# HycI endopeptidase: what the R106/Y107 site asks of a minibinder

The most distinctive residue of this site is an arginine on a target helix, with a tyrosine right beside it. A binder here meets a positive charge and an aromatic ring side by side, with greasy residues on one flank and a glutamate on the other. The target is the archaeal hydrogenase 3 maturation endopeptidase HycI, and the binder is a 93-residue helical minibinder. Every structure here is a model, and whether each change helps or hurts binding is likewise a computed prediction that no experiment has checked.

Target: MMNLDELAALLTDRSVIVGVGNDIKGDDAVGPMIAAALSSRFTTFDGATVPEAYIPAIREQAPDIVVFIDAARMGGSPGSVGIFTRSEVGGTLFSTHSMPLSTMARYLEGEVGCTVYIIGIEPKSFGFGEPISPEVGQSAQSIITIFGGKNVR

Starting binder: SRRRRRLLILAIRLAFALRFYVLVMSSDSDDDDREEAEALARYYASRGIAEFPDADDEREVLRRIDNGEPISEPQVERVLRRFFRRVARRLRR

Co-folded model of the target and the binder:
């Protein structure tokens, strides 16, 4: 199983990070928040709830790796982080606010030829107008520190 | 506006669903990928029909899926161009 340090070591200056989520719904803001924080080190997109709108821009970057970051219920405690390939996420579930990320990954891998990773962060709550919870915020900061500290070549 | 945003999101998702369908059906994909691509194409084509009763291109997509007939990239581009034209016309009123 891949950890954050191992994934960070694969990233290059061609790698793309896509944050996914509704930034006014508590922990659902975590993906966009991380993408924004990493924008000085990587090409990033705030995909909000329609990440598929950015496929043309992603394709234009000719990326080697695309990383989606999203709040995801994985059966862990709040703030737990999982790193998944397309095949590990499963392909039959539709999100209520976006196309399934596994479907996006399948398309990008086939059409663009990049490798796709999905970082899921276990949410605590999705309350309207709520800030990101302390547990999710700590995990987000760890990701920002690890990815932002790597020498991107 | 909310209506503008909703129609634009539908257009983006229809575009993705149809392009994903063409990709999957033209490749050596497993049955789960094929079922997902078919479900997405049916769903968003049906959403287009519900929004625009004169959505003949979307009906043809559903007919081809039902009959196991292929859908080509030029056909997808025509469907999307006409759908976006209907959206633009609706938003002008």
């Amino acid at each position: 199983m891949m950890n954050l340090d191992e994934l960070a070591a694969l990233l290059t200056d061609r790698s793309v990070i896509v944050g996914v989520g509704n930034d006014i719904k508590g922990d659902d803001a975590v993906g966009p928040m991380i993408a924004a924080a990493l924008s000085s080190r990587f090409t990033t997109f705030d995909g909000a709830t329609v990440p598929e709108a950015y496929i043309p821009a992603i394709r234009e970057q000719a990326p080697d790796i695309v990383v989606f970051i999203d709040a995801a219920r994985m059966g862990g405690s709040p703030g737990s982080v999982g790193i998944f390939t397309r095949s590990e996420v499963g392909g039959t579930l539709f999100s209520t606010h976006s196309m399934p990320l596994s479907t996006m990954a399948r398309y990008l891998e086939g059409e663009v030829g990049c490798t796709v990773y999905i970082i899921g962060i276990e949410p605590k709550s999705f309350g309207f107008g709520e800030p990101i919870s302390p547990e999710v915020g700590q995990s987000a900061q760890s990701i920002i520190t690890i990815f932002g500290g790597k020498n991107v070549r | 506006s909310r209506r503008r945003r909703r129609l634009l999101i539908l257009a983006i998702r229809l575009a993705f669903a149809l392009r994903f369908y063409v990709l999957v059906m033209s490749s050596d994909s497993d049955d789960d990928d094929r079922e997902e691509a078919e479900a997405l194409a049916r769903y968003y084509a049906s959403r287009g029909i519900a929004e625009f009763p004169d959505a003949d291109d979307e009906r043809e997509v559903l007919r081809r899926i039902d009959n196991g007939e292929p859908i080509s990239e030029p056909q997808v581009e025509r469907v999307l161009r006409r759908f976006f034209r209907r959206v633009a016309r609706r938003l002008r009123r």

The arginine is R106 and the tyrosine Y107. They share the site with the target's V50, E52, A53, I55, M99, T103, M104, G110 and E111. The binder covers them mostly with helix 1 (I9, I12, R13, F16, F20, L23), while helix 2 adds D33, E36, L40 and Y44. Each round changes the current template, which is replaced only when a round improves on it.

## Y107 and the M99 flank

Round 1 is L23Q/E36Q/L40H. In the template, L23 packs against the target's Y107 and G110 near the end of helix 1. On helix 2, E36 hydrogen-bonds and packs against T103, and L40 covers M99. The variant is expected to be a weaker binder, so the template stays. Q23 keeps its packing and adds a hydrogen bond to the backbone of Y107, H40 touches M99 and P100, but Q36 loses its packing on T103. Perhaps the added polarity suits these greasy contacts poorly; the three changes cannot be separated.

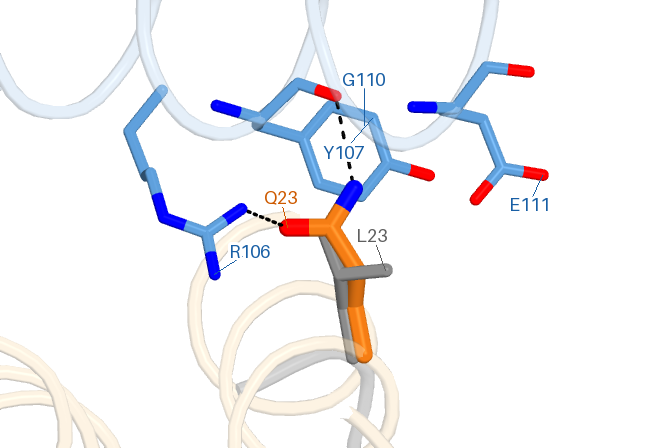
L23Q beside the target's R106, Y107, G110 and E111, with the old side chain gray, the new one orange and the target's residues blue. In every panel, a dashed line is a polar contact in that particular model; a bond that most other predictions lack is treated as absent in the text.

Round 2 is F20W/L40Y/Y44L. F20 sits mid-helix 1 against the target's T103, R106 and Y107, while L40 and Y44 both rest on M99. Predicted affinity decreases sharply, and the template is kept. The model finds no reliable placement for this variant, so there are no new contacts to read. The extra bulk of tryptophan at 20 may be hard to fit, though any of the three could be at fault.

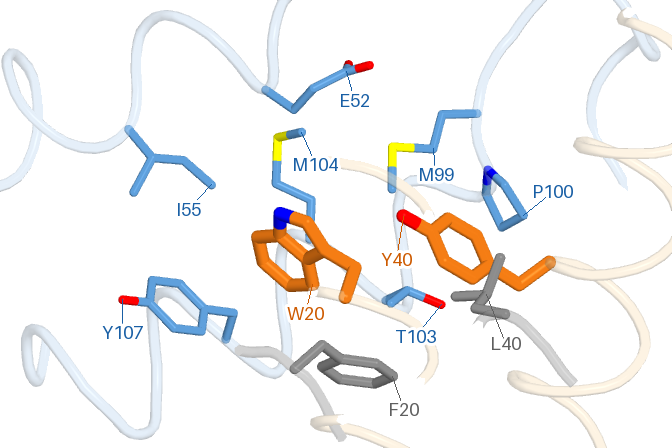
F20W and L40Y near the target's E52, I55, M99, P100, T103, M104 and Y107.

Round 3 is L23F alone, again replacing the leucine that packs on Y107 and G110. The change is computed to be favorable, and F23 enters the template. The phenylalanine still covers Y107 and G110 and now also reaches R106 and E111, probably because its ring is larger. This comes despite the loss of a hydrogen bond from the binder's S27 to R106 and the approach of the binder's E73 to E111, a pair of like charges.

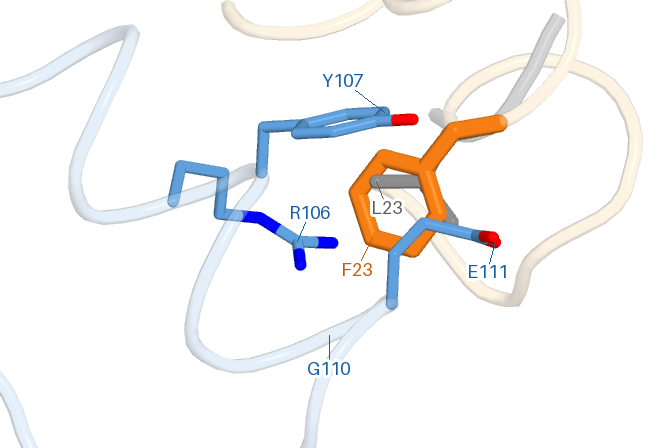
L23F beside the target's R106, Y107, G110 and E111.

## T103 and R106

Round 4 is R19Y/F20Y. R19 makes only marginal contact with the target's P56 and Y107, whereas its neighbor F20 packs on T103, R106 and Y107. The modelled interface deteriorates badly, and the template does not move. Without a dependable pose, the contacts cannot explain why. One possibility is that losing the charge and flexibility of R19 matters, but this pair alone cannot show it.

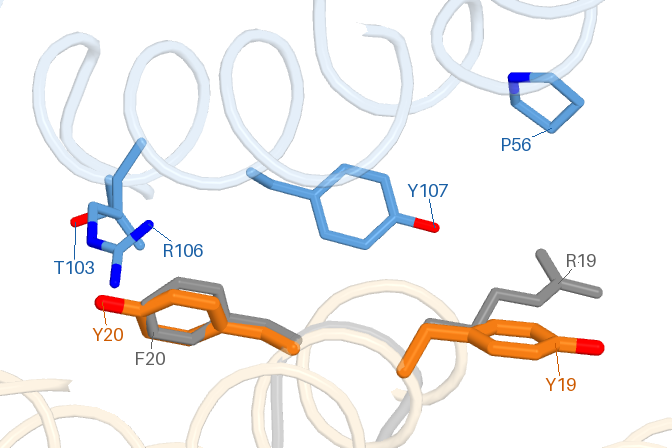
R19Y and F20Y, laid onto the earlier design's pose, near the target's P56, T103, R106 and Y107.

Round 5 is F20Y/D33E/Y43G. F20 has the contacts just described, D33 on helix 2 forms a salt bridge with the target's R106, and Y43 has no steady contact. This variant is expected to be a stronger binder and becomes the template. Y20 keeps all of the old packing, so tyrosine at 20 is acceptable in this company. E33 keeps the salt bridge and also packs on R106, plausibly because glutamate is longer than aspartate. G43 still touches nothing, and the gain belongs to the set.

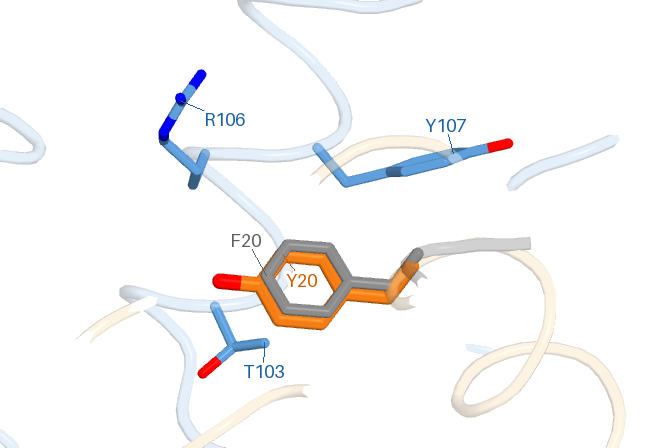
F20Y beside the target's T103, R106 and Y107.

Round 6 is F23V/E36D. F23 spans the target's R106, Y107, G110 and E111, and E36 holds T103 by a hydrogen bond and packing. Predicted affinity falls steeply, leaving the template as it was. V23 retains only Y107 and E111, and D36 has no steady contact at all. Both new side chains are smaller, which likely explains the lost reach.

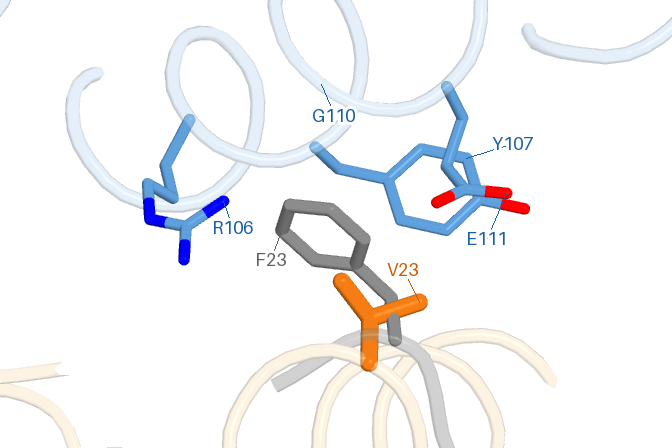
F23V beside the target's R106, Y107, G110 and E111.

## Both ends of helix 1

Round 7 is I9T/V24I/Y44F. I9, near the start of helix 1, packs on the target's V50; V24, near its end, has no steady contact; Y44 on helix 2 rests on M99. The modelled interface improves, and all three changes are carried forward. T9 still packs on V50 and I24 now packs on R106, while F44 only grazes M99 and the binder's S29 loses its hydrogen bond to R106. The added bulk of I24 may help, but the round does not isolate it.

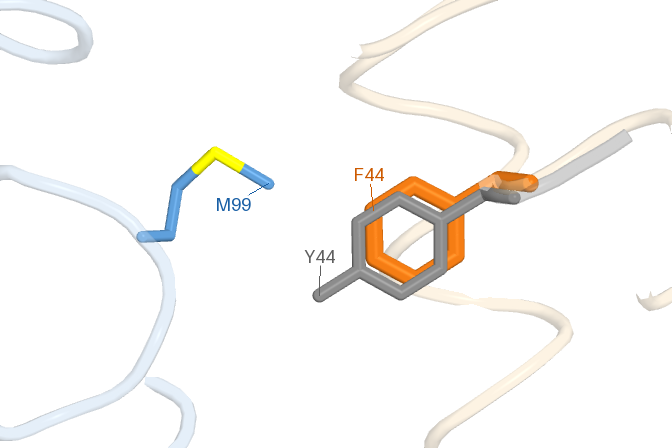
Y44F beside the target's M99.

Round 8 is F23N by itself, at the position that covers the target's R106, Y107, G110 and E111. The change is computed to be strongly unfavorable, so F23 remains in the template. The model no longer places the binder with any confidence. Since nothing else changes, the loss can be assigned to this position: a small, polar asparagine is probably a poor substitute for a large aromatic ring.

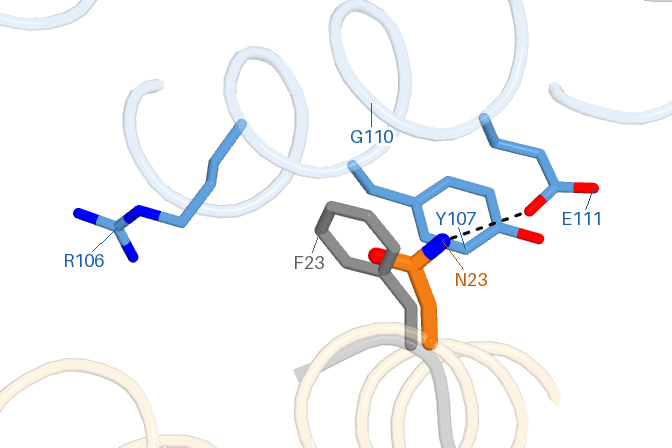
F23N beside the target's R106, Y107, G110 and E111.

Round 9 is I12A/S26R. I12 packs on the target's V50, E52 and A53, and S26, at the end of helix 1, has no steady contact. Predicted affinity increases, and the pair joins the template. A12 keeps only A53, so packing is lost there. R26, however, forms a salt bridge with the target's E111, and this attraction of opposite charges may outweigh the loss.

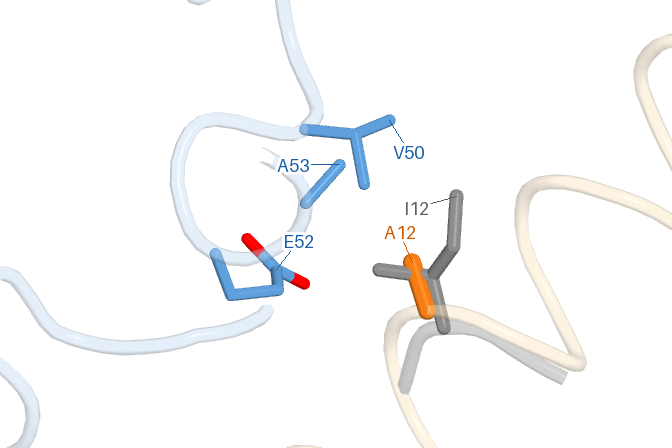
I12A beside the target's V50, E52 and A53.

## E52 and the greasy center

Round 10 is A12V/R13I/F16L. A12 touches the target's A53. R13 forms a salt bridge with E52, hydrogen-bonds to S98 and the backbone of T49, and packs on E52 and M99. F16 fills the center, against E52, I55, M99, T103, M104 and Y107. The result is expected to be a much weaker binder, and the template holds. No trustworthy pose emerges. Isoleucine cannot pair with the charge of E52, which may be part of the problem.

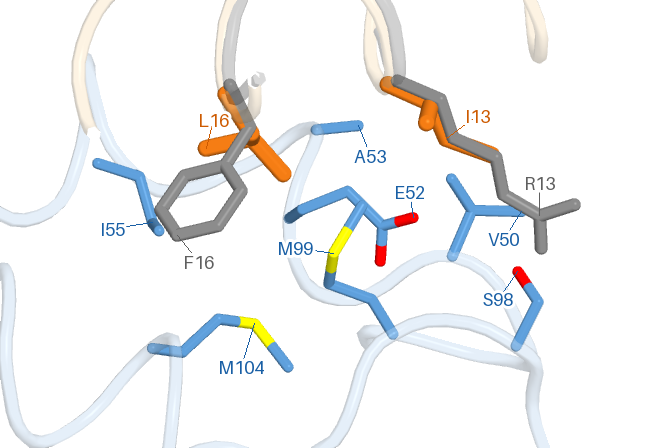
R13I and F16L, laid onto the earlier design's pose, near the target's V50, E52, A53, I55, S98, M99 and M104.

Round 11 is F16W/E36S. F16 has the central contacts above, and E36 hydrogen-bonds and packs against the target's T103. The modelled interface deteriorates markedly, and the template is retained. W16 keeps every contact of the phenylalanine, but S36 makes none that is steady, presumably because serine is too short. Elsewhere, R19 and Y20 lose their packing on Y107, and Y20 also leaves R106; new contacts from S29 to R106 and F44 to M99 do not make up for this.

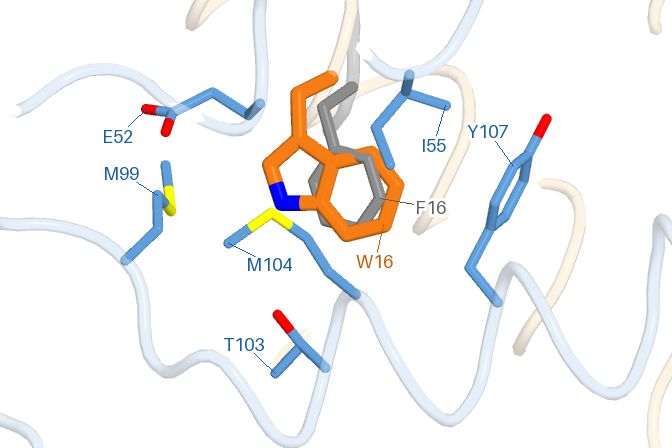
F16W beside the target's E52, I55, M99, T103, M104 and Y107.

Round 12 is R13Y/F23Y/E36K. R13 holds the target's E52, T49, S98 and M99; F23 packs on R106, Y107 and G110; E36 holds T103. The combination is computed to be unfavorable and is not carried forward. Y23 gains a hydrogen bond to R106 and packing on E111, and K36 keeps both contacts with T103. Y13 touches only S98 and M99. Its lack of charge, and so of a salt bridge with E52, is a likely cost.

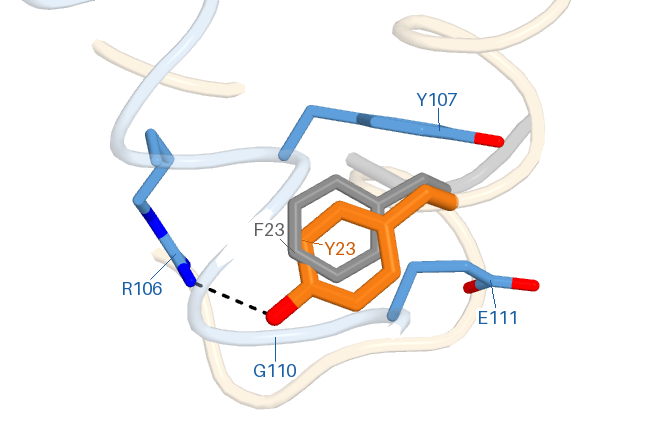
F23Y beside the target's R106, Y107, G110 and E111.

Round 13 is F23Y/E36L/L40E. F23 and E36 have the contacts just given, and L40 packs on the target's M99. Predicted affinity drops heavily, and the template stands. Y23 again packs well, now also on E111. L36 loses T103, while E40 hydrogen-bonds to T103 but abandons M99. A charged side chain is probably a poor match for that greasy methionine, even with F44 now packing on M99 and P100.

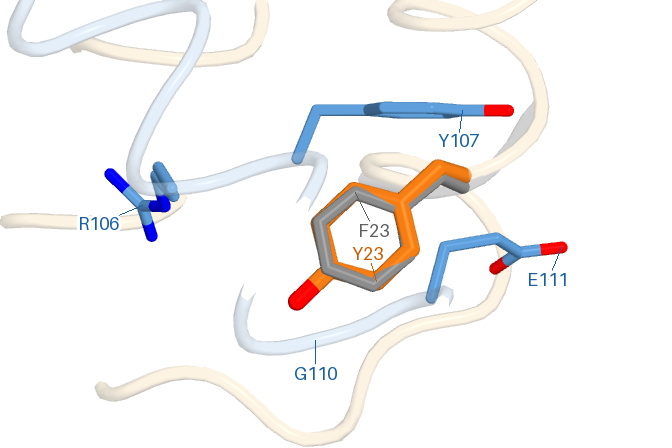
F23Y beside the target's R106, Y107, G110 and E111 in the second set containing it.

## R106, M99 and E111

Round 14 is R19Q/Y20R/S27G. R19 packs on the target's Y107, Y20 on T103, R106 and Y107, and S27, in the loop after helix 1, grazes R106. The variant is expected to bind far more weakly, so the template is unchanged. Its pose is too uncertain to read. An arginine at 20 would bring positive charge toward R106, which may be repulsive.

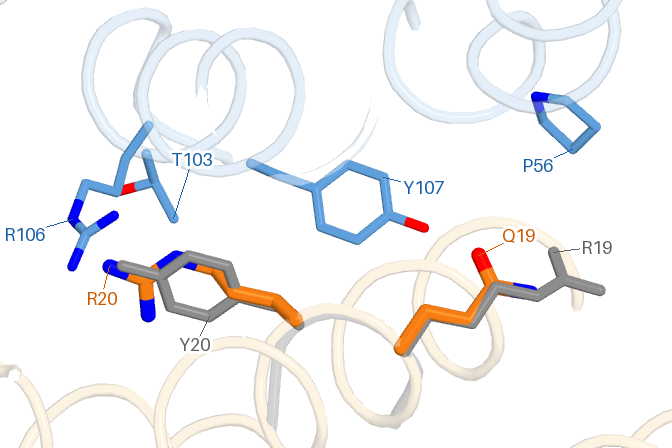
R19Q and Y20R, laid onto the earlier design's pose, near the target's P56, T103, R106 and Y107.

Round 15 is F44W/E73P. F44 grazes the target's M99, and E73 on helix 4 lies near the like-charged E111. Predicted affinity is essentially unchanged, and the template is kept. W44 packs on M99 and P73 removes the like charge, but R26 loses its salt bridge with E111. These effects may simply cancel.

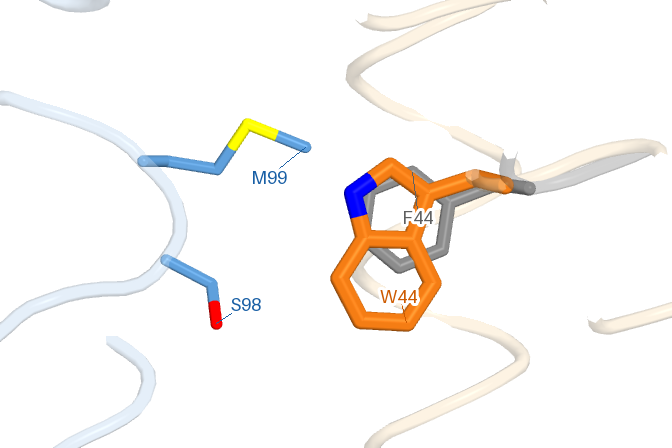
F44W near the target's S98 and M99.

Round 16 is R26K alone, at the residue paired with the target's E111. The modelled interface is about as good as before, and R26 stays. K26 forms the same salt bridge, which suggests that positive charge matters more here than the exact side chain.

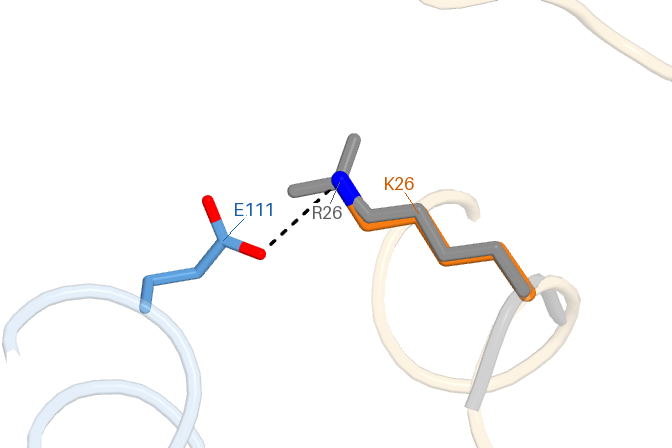
R26K beside the target's E111.

Round 17 is F16L/R19K/F23Q. F16 fills the center, R19 packs on the target's Y107, and F23 packs on R106, Y107 and G110. The set is computed to be highly unfavorable, and the template remains. L16 loses only T103 and K19 still packs on Y107. Q23 hydrogen-bonds to the backbone of Y107 but no longer packs on R106 or G110, likely for want of an aromatic ring.

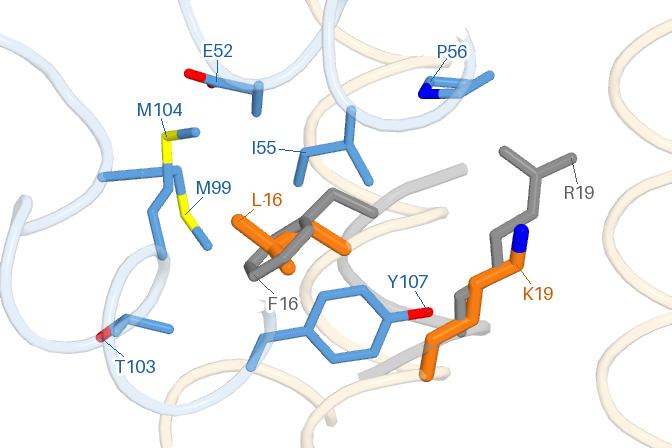
F16L and R19K near the target's E52, I55, P56, M99, T103, M104 and Y107.

Round 18 is R13W/R19L/I24Y. R13 holds the target's E52, T49, S98 and M99, R19 packs on Y107, and I24 packs on R106. Predicted affinity decreases greatly, and the template survives. No pose is reliable enough to interpret. As with other replacements at 13, tryptophan cannot supply the charge that pairs with E52.

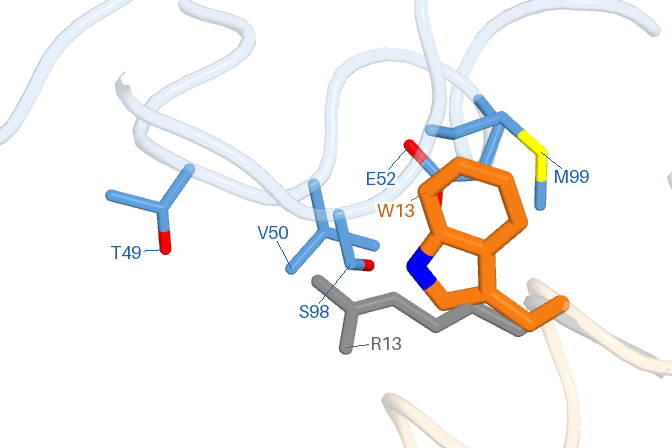
R13W, laid onto the earlier design's pose, near the target's T49, V50, E52, S98 and M99.

## The final design

The best design is the template set in round 9, and it is expected to be a much stronger binder than the starting one.

Final binder: SRRRRRLLTLAARLAFALRYYVFIMRSDSDDDEREEAEALARGFASRGIAEFPDADDEREVLRRIDNGEPISEPQVERVLRRFFRRVARRLRR

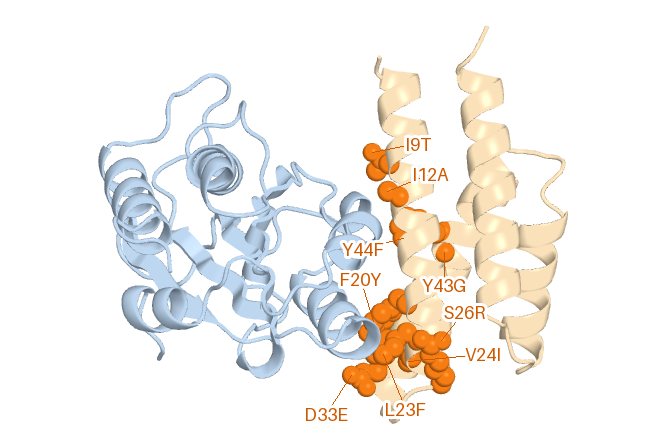
The whole final complex, target pale blue and binder pale orange, with side chains that differ from the start as orange spheres.

## What this target wants from a binder

The clearest lesson is at binder position 23, where the predictions favor a large aromatic over Y107 and G110. Phenylalanine beats leucine and asparagine fails, each as a single change. Valine and glutamine appear only in losing sets. Tyrosine packs well but is never tested alone.

Nearby, position 20 suits phenylalanine or tyrosine, position 33 an acid facing R106, and position 26 a positive charge facing E111, with arginine and lysine predicted equal.

Other positions carry more doubt because their changes came in groups. The predictions favor keeping arginine at 13 for E52, phenylalanine at 16 for the greasy center, arginine at 19 for Y107, glutamate at 36 for T103 and leucine at 40 for M99. No set that replaces any of these improves the design, although W16, K19 and K36 keep most or all of the old contacts and may not be to blame.

Positions 9, 12 and 44 look more forgiving, since changes there sit in improved sets. What to avoid is a small or polar residue at 23, and probably the loss of positive charge at 13 or of the T103 contact at 36.